# Side-chain replacements in a nanobody against a ParE-like toxin domain

The target is a ParE-like toxin domain-containing protein from Cyanobacteriota: MKSFATADFWKAYAELSPEIKEQAQKAYQLWQENSLHPSLHFKKVGKNLWSARISGGYRALALKSGDDYYWIWIGNHDEYESFLN

The starting binder is a 121-residue nanobody (VHH): QVQLVETGGGLVQPGGSLRLSCTASGYTFGNHEDNWVRQAPGKGLEWLSGISGDGSEIYYVDSVKGRFTISRDNAKNTLYLQMNSLQPDDTAVYFCARLVYRNRLNLEAYWGQGTQVTVSS

The predicted pose of the binder on its target:
């Protein structure tokens, strides 16, 4: 299983506060160690689209391609709901 | 179908430099981005840098900013990584990866086989 973040992810990440950036780094390390960790709530939310919890108010989205994941977005919960709709 | 081949790896002393190349063959339709990723012994994949297909957007992980430079030559369909000030912690297999987007929510990923970089005195 391979994974990394795309250009679109980094554009969204650049807008985050330092605190949220740190939480995102910790969540990604945890996801790499165990994608099934309960705190991540890693789940399918669309055809190839998967969601992970960064914090109570922030989410990240990945596209699954084969057995691999490519992170395309990160943002707050309101933006997340708009992305999915 | 796209195939990627990395070259330019090898053994280098600490403080030294290498330039990696990634040559793509085959045809890419649509929007794409190219990336360098490495895997150190016993570790997971670490993304290092990415560049948009037109070269207008470039990103680096903090640990390599100022030392590594990504570039591309579209006439040669080749991606480069200039690596300076190499240290033992940079020892890894280096991969190039091309992401091809059919739309915002649909991508195909292509990976090279990797090239070994070893930094040792």
């Amino acid at each position: 299983m391979k994974s990394f973040a795309t250009a679109d992810f980094w554009k969204a990440y650049a807008e985050l506060s330092p605190e949220i950036k740190e939480q995102a780094q910790k969540a990604y390390q945890l996801w790499q160690e165990n994608s099934l960790h309960p705190s991540l709530h890693f789940k399918k939310v669309g055809k190839n689209l998967w969601s992970a919890r960064i914090s109570g108010g922030y989410r990240a989205l990945a596209l699954k391609s084969g057995d691999d994941y490519y992170w395309i977005w990160i943002g707050n919960h309101d933006e997340y709901e708009s992305f999915l709709n | 179908q796209v195939q990627l081949v990395e070259t330019g790896g090898g053994l280098v002393q600490p403080g030294g430099s290498l330039r990696l190349s990634c040559t793509a063959s085959g045809y890419t339709f649509g929007n794409h981005e190219d990336n360098w990723v490495r895997q150190a012994p016993g570790k997971g994949l670490e993304w290092l840098s990415g560049i948009s297909g037109d070269g207008s957007e470039i990103y680096y992980v903090d640990s390599v900013k100022g030392r590594f430079t990504i570039s591309r030559d579209n006439a040669k369909n080749t991606l480069y990584l200039q690596m300076n000030s190499l240290q033992p912690d940079d020892t890894a297999v280096y991969f190039c990866a091309r992401l091809v987007y059919r739309n915002r929510l649909n991508l195909e990923a292509y990976w090279g086989q990797g090239t070994q970089v070893t930094v040792s005195s």

The site spans target strands bearing F4, L63, S65 and Y70, helices bearing A7, W10 and F83, and nearby loops. The nanobody meets it with its CDR loops, especially CDR3, and several framework residues. Numbering is sequential along each chain, and residues belong to the binder unless assigned to the target.

Every structure and binding outcome here comes from computation rather than experiment. Each trial is compared with the parent sequence, the best design up to that point.

## Trial 1: A109D

A109 in CDR3 rests against target Y70. Could A109D weaken the interaction?

Yes, it is predicted to weaken it greatly, and the parent sequence stays. No reliable binding pose emerges. A carboxylate is costly to remove from water, and in this sequence it may find too few polar partners to compensate.

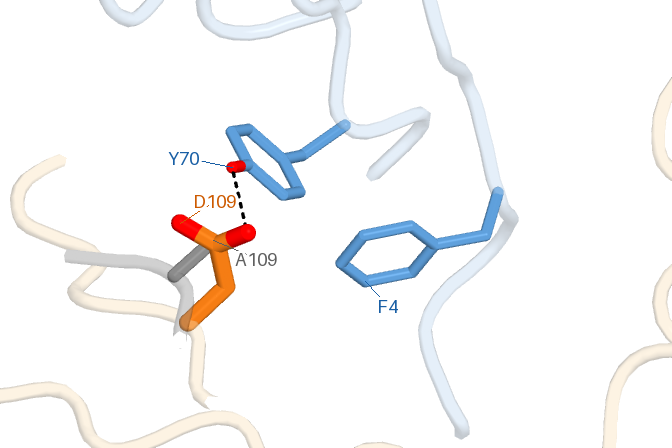
A109D beside target F4 and Y70, with the old side chain gray, the new one orange and target residues blue. The close-ups each come from a single predicted structure, whose polar contacts are dashed; the text follows the consensus of the predictions, so the two can differ.

## Trial 2: L107H

L107 in CDR3 lies against target L63 and Y70, and its backbone hydrogen-bonds to target S65. After L107H, does the nanobody bind more or less avidly?

Far less avidly, by prediction, so leucine stays. The variant cannot be placed with confidence. A polar imidazole is probably a poor substitute for leucine on this nonpolar patch.

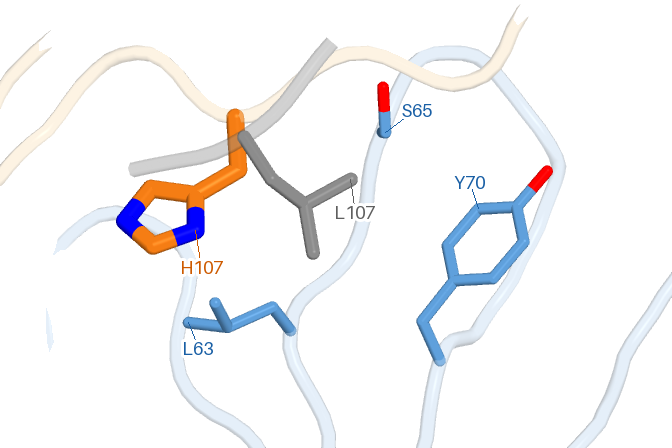
L107H overlaid on the parent pose, with target L63, S65 and Y70.

## Trial 3: A109F

A109F swaps the methyl group touching target Y70 for a large aromatic side chain. Would this variant be preferred over the parent sequence?

No, the parent sequence is expected to bind far better and is kept. The modelled complex is uncertain, possibly because the rigid ring lacks room beside target Y70.

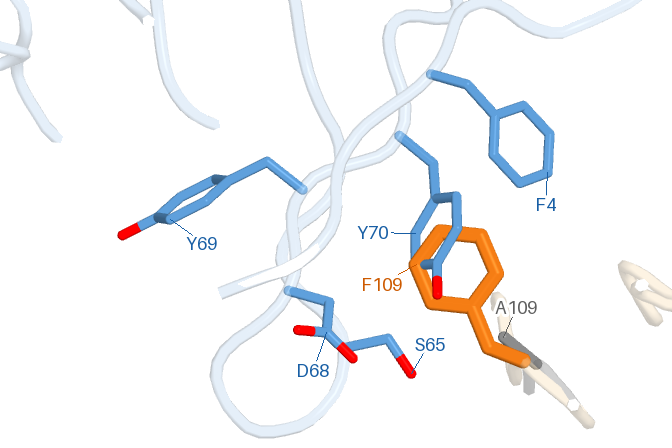
A109F overlaid on the parent pose, near target F4, S65, D68 and Y70.

## Trial 4: A97R/A109F

These CDR3 alanines both face target rings, A97 touching target F4 and A109 target Y70. Would A97R/A109F count as affinity-maturing?

No, predicted affinity erodes severely, and the pair is dropped. There is no dependable pose to inspect. A109F is already damaging alone, so the effect of arginine cannot be separated out.

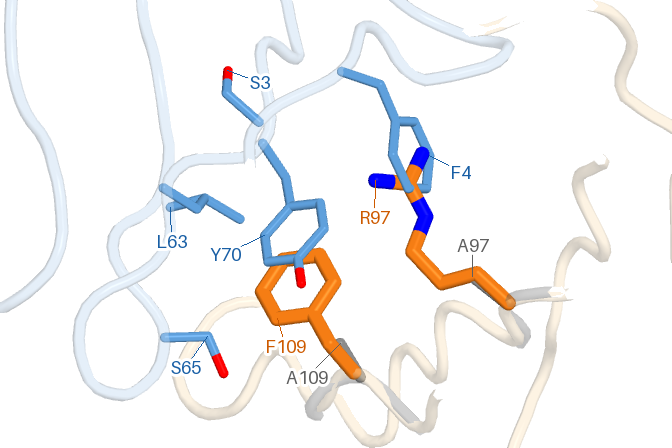
A97R/A109F overlaid on the parent pose, near target F4, L63, S65 and Y70.

## Trial 5: L99H/L105K

In CDR3, L99 contacts target F4, T6 and Y70, while L105 contacts target L63 and F83. Does L99H/L105K make the binder less sticky toward the target?

Yes, far less sticky in the prediction, and both leucines stay. No convincing pose forms. Polar or charged groups probably suit these largely hydrophobic surfaces badly, though either replacement could be responsible.

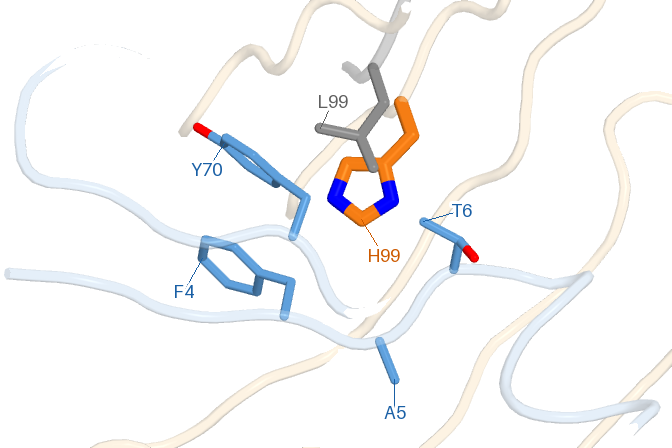
L99H with target F4, A5, T6 and Y70.

## Trial 6: R102L

R102 in CDR3 has no lasting contact with the target. What verdict would you give R102L?

Favourable: predicted binding goes up, and R102L enters the parent sequence. Leucine makes no stable contact either, but N106 gains a hydrogen bond to target N48. The benefit seems indirect, perhaps arising from a change in how the loop sits.

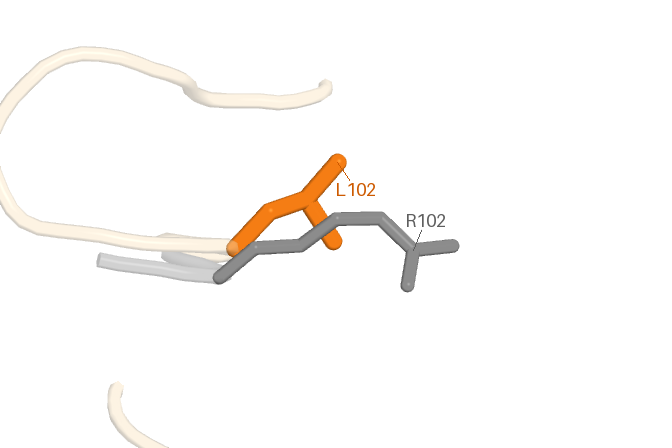
R102L, with no target residue near enough to draw.

## Trial 7: N103S

Neighbouring N103 also lacks a consistent partner on the target. Could N103S weaken the interaction?

Unlikely; computed binding stays about the same, and the replacement is not adopted. Serine likewise finds no partner, so exchanging these small polar residues probably matters little to the interface.

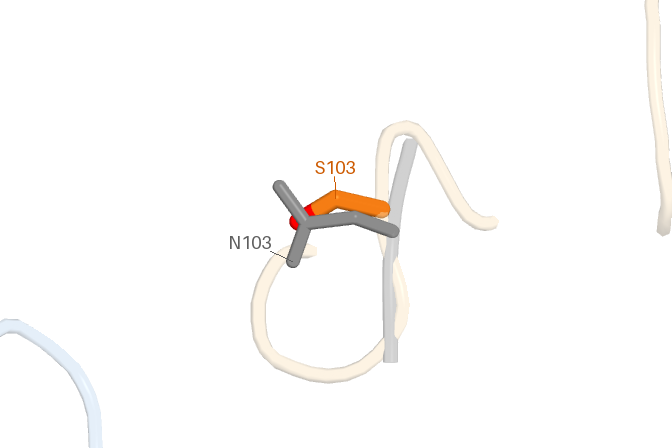
N103S, with no target residue within drawing range.

## Trial 8: E57T/A109D

E57 in CDR2 forms a salt bridge with target K11, and A109 touches target Y70. After E57T/A109D, is binding more or less avid?

Much less avid, according to the prediction, and neither replacement is kept. The binder's placement is unresolved. Threonine cannot form the salt bridge, but the aspartate alone might account for the decline.

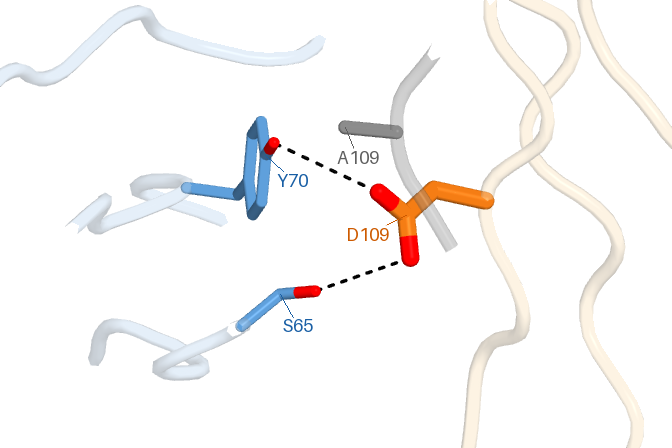
A109D with target S65 and Y70.

## Trial 9: A109D

A109 still rests on target Y70 now that the parent sequence carries R102L. Would the A109D variant be preferred in this background?

No, the parent sequence has far better predicted binding and stays. D109 touches target Y70 and hydrogen-bonds to it, but that bond may not repay the cost of stripping water from the charge.

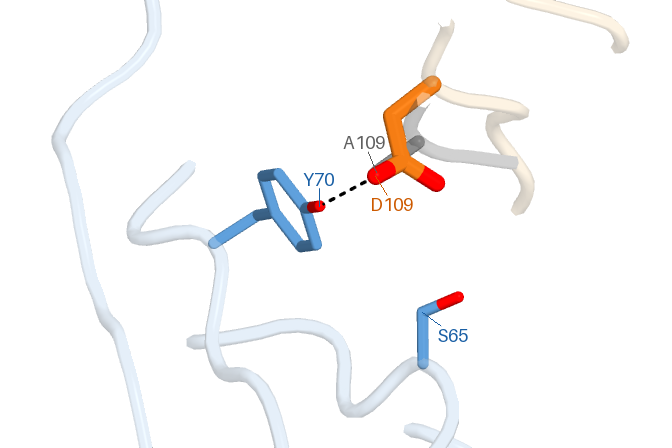
A109D next to target S65 and Y70.

## Trial 10: E57T/Y101F

E57 pairs with target K11, while Y101 in CDR3 only grazes target T6. Would E57T/Y101F mature affinity?

No, modelled affinity falls, and the pair is set aside. T57 loses the salt bridge, F101 still only brushes target T6, and L105 comes away from target L63. The lost contacts plausibly explain the decline, although neither replacement is tested alone.

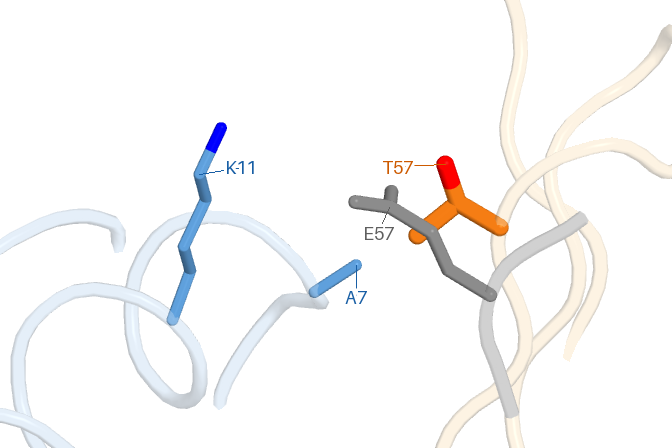
E57T with target A7 and K11.

## Trial 11: G53W/A109D

G53 in CDR2 makes no persistent target contact, whereas A109 meets target Y70. With G53W/A109D, does the binder become less sticky?

Yes, it is expected to be much less sticky, so the parent sequence stands. No trustworthy pose appears. A109D suffices for such a loss in this background, and tryptophan evidently does not offset it.

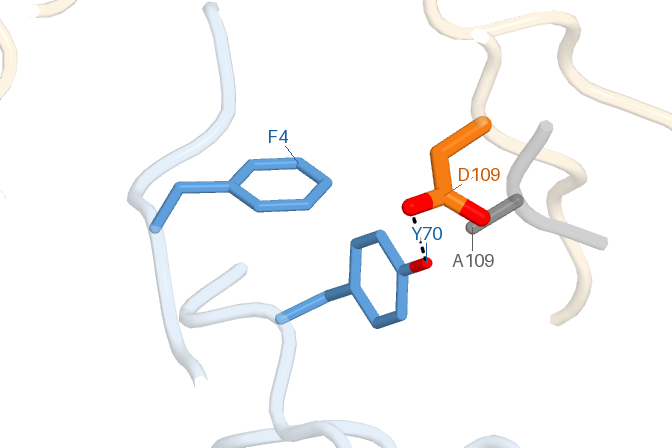
A109D near target F4 and Y70.

## Trial 12: Y101F/A109D

Y101 skims target T6, and A109 sits against target Y70. What verdict does Y101F/A109D deserve?

Unfavourable: predicted binding drops steeply, and the pair is discarded. The complex has no well-defined arrangement. Removing the tyrosine hydroxyl apparently does not relieve the penalty seen with A109D alone.

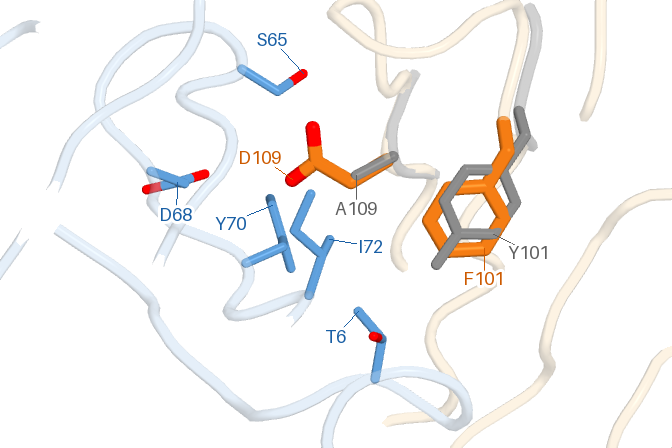
Y101F/A109D overlaid on the parent pose, near target T6, S65, D68 and Y70.

## Trial 13: F29S/A109D

F29 in CDR1 has no regular contact with the target, and A109 leans on target Y70. Could F29S/A109D weaken the interaction?

Unlikely; it is predicted to strengthen it, and both replacements join R102L in the parent sequence. D109 hydrogen-bonds to target S65 and Y70 and lies against target Y70 and D68, despite the latter's like charge. S29 makes no steady contact, and L99 loses touch with target T6.

Only F29S distinguishes this variant from trial 9, so it appears to make the aspartate acceptable. It may let the loops settle where the carboxylate reaches both hydrogen-bond partners, but the contacts do not reveal how.

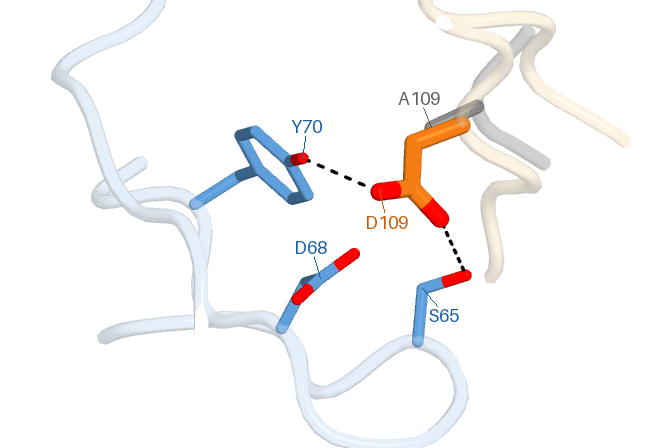
A109D with target S65, D68 and Y70.

## Trial 14: N106V/E108R

In CDR3, N106 hydrogen-bonds to target N48, and E108 lightly touches target S65. After N106V/E108R, does the nanobody bind more or less avidly?

Far less avidly, as computed, and neither replacement carries forward. No secure pose is found. Valine's side chain cannot hydrogen-bond, and arginine reverses a charge; either might unsettle the loop.

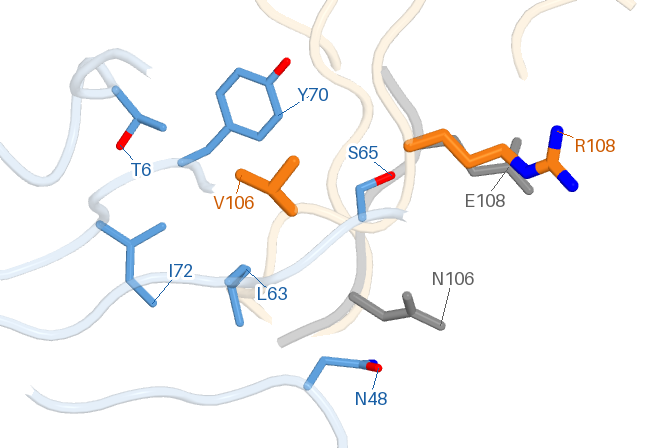
N106V/E108R overlaid on the parent pose, near target N48, L63, S65 and Y70.

## Trial 15: Y59P/Y101F

Y59 in CDR2 now lies against target A7 and W10, while Y101 just reaches target T6. Would Y59P/Y101F be preferred for engaging the target?

Yes, it is predicted to bind better and becomes the parent sequence. P59 has no stable contact, but I58 takes over the packing against target A7 and W10. F101 settles onto target T6 and E33 onto target A7, while the salt bridge from E57 to target K11 disappears.

Proline may reshape the backbone so that new nonpolar contacts outweigh the lost bridge, though the gain cannot be assigned to either replacement alone.

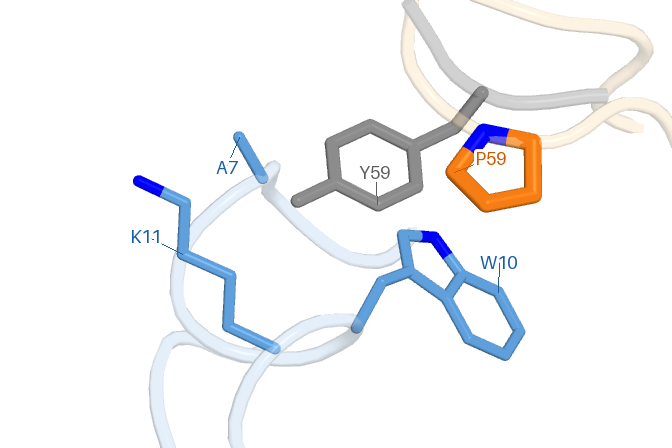
Y59P with target A7, W10 and K11.

## Trial 16: L105F/D109A

L105 nestles among target L49, L63 and F83, while D109 hydrogen-bonds to target S65 and Y70. Would L105F/D109A be an affinity-maturing change?

No, expected affinity declines, and the parent sequence is retained. F105 keeps the same partners, but A109 offers only packing against target Y70, and R104 loses a hydrogen bond to the backbone of target F83. The missing polar bonds are a likely cause, although the larger ring may contribute.

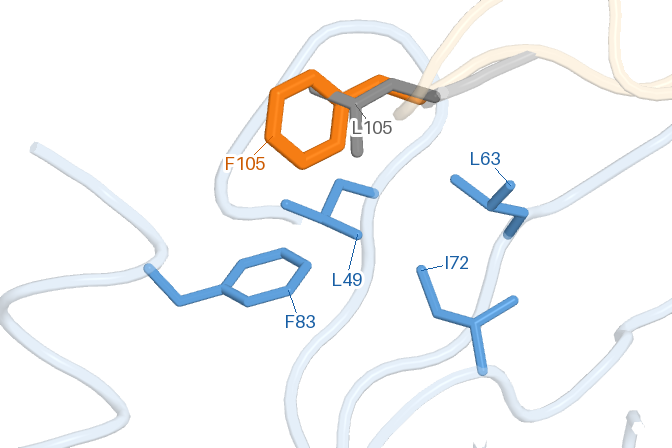
L105F with target L49, L63, I72 and F83.

## Trial 17: L105F/D109E

Again L105 starts against target L49, L63 and F83, with D109 bonded to target S65 and Y70. Does L105F/D109E make the binder less sticky?

No, it is modelled as about equally sticky, so the parent sequence stays. E109 preserves the aspartate's contacts. F105 keeps target L49, leaves target L63 and F83, and gains a backbone hydrogen bond to target N48, while L107 loses its own to target S65. Comparison with trial 16 suggests that an acid serves better than alanine at 109 in this background.

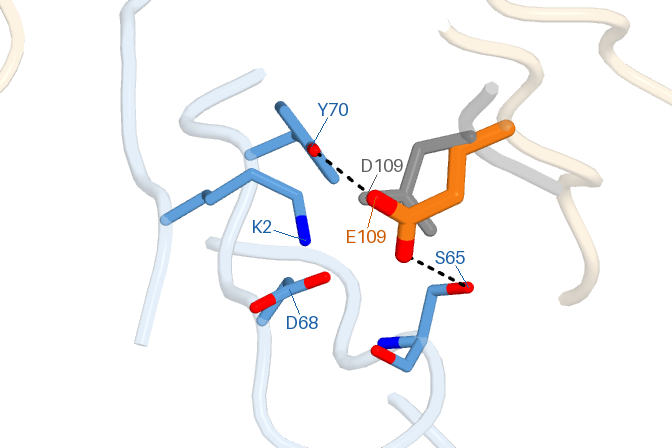
D109E with target K2, S65, D68 and Y70.

## Trial 18: F101R

The ring of F101 rests on target T6. What is your verdict on F101R?

Unfavourable: computed binding goes down sharply, and phenylalanine stays. R101 forms a salt bridge with target D8 and reaches target L63 and I72. Meanwhile L105 leaves target L63 and F83, gaining a backbone hydrogen bond to target N48.

L105's position undergoes a similar shift in trial 17 without a net penalty, so the extra cost may come from bringing a charged side chain onto the hydrophobic patch.

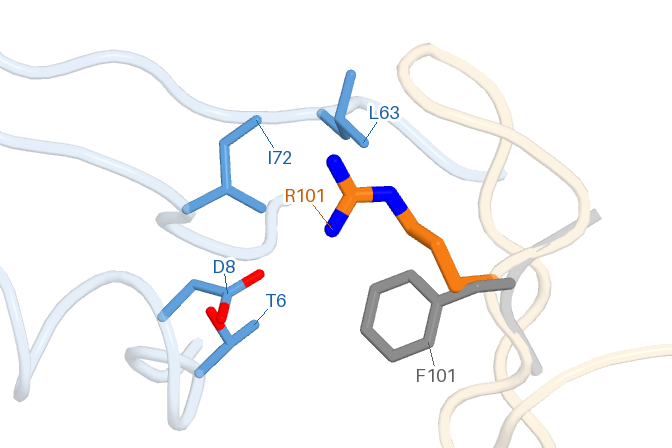
F101R with target T6, D8, L63 and I72.

## Trial 19: L105G/N106P

L105 covers target L49, L63 and F83, and N106 hydrogen-bonds to target N48. Could L105G/N106P weaken the interaction?

Yes, the predicted weakening is large, and the pair is rejected. No credible pose remains. Glycine removes the hydrophobic side chain, proline removes the side-chain amide, and both alter backbone flexibility, so contacts and loop shape may suffer together.

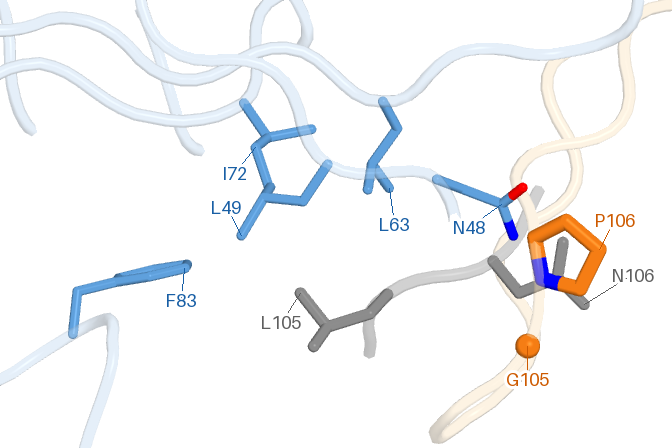
L105G/N106P overlaid on the parent pose, near target N48, L49, L63 and F83.

## The resulting design: F29S/Y59P/Y101F/R102L/A109D

The best design overall has this sequence: QVQLVETGGGLVQPGGSLRLSCTASGYTSGNHEDNWVRQAPGKGLEWLSGISGDGSEIPYVDSVKGRFTISRDNAKNTLYLQMNSLQPDDTAVYFCARLVFLNRLNLEDYWGQGTQVTVSS

It is predicted to bind far better than the starting nanobody, and its interface is modelled with confidence.

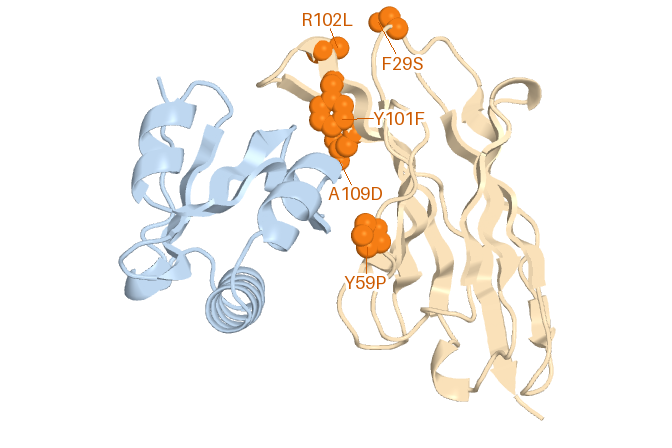
The whole final complex, with the target pale blue, the binder pale orange and side chains that differ from the start as orange spheres.

## What this target wants from a binder

The predictions favour broad hydrophobic coverage. N35, V37, W47, A97, L99 and W111 surround target F4, though most are never varied. L105 and L107 cover the patch formed by target L49, L63, Y70 and F83. With P59 and F101 present, I58 meets target A7 and W10, and the ring at 101 meets target T6.

Hydrogen bonds complete the modelled interface: E33 to the backbone of target A7, R104 to the backbone of target F83, N106 to target N48, and D109 to target S65 and Y70. An acid at 109 is favoured only in designs carrying S29; otherwise alanine fares best among the residues tried. Leucine at 102 also helps without a steady target contact.

The predictions argue against histidine at 107, phenylalanine at 109 and arginine at 101, and against paired replacements that strip hydrophobic side chains from 99 and 105 or remove N106. They favour preserving the nonpolar CDR3 surface over gaining a salt bridge at its expense.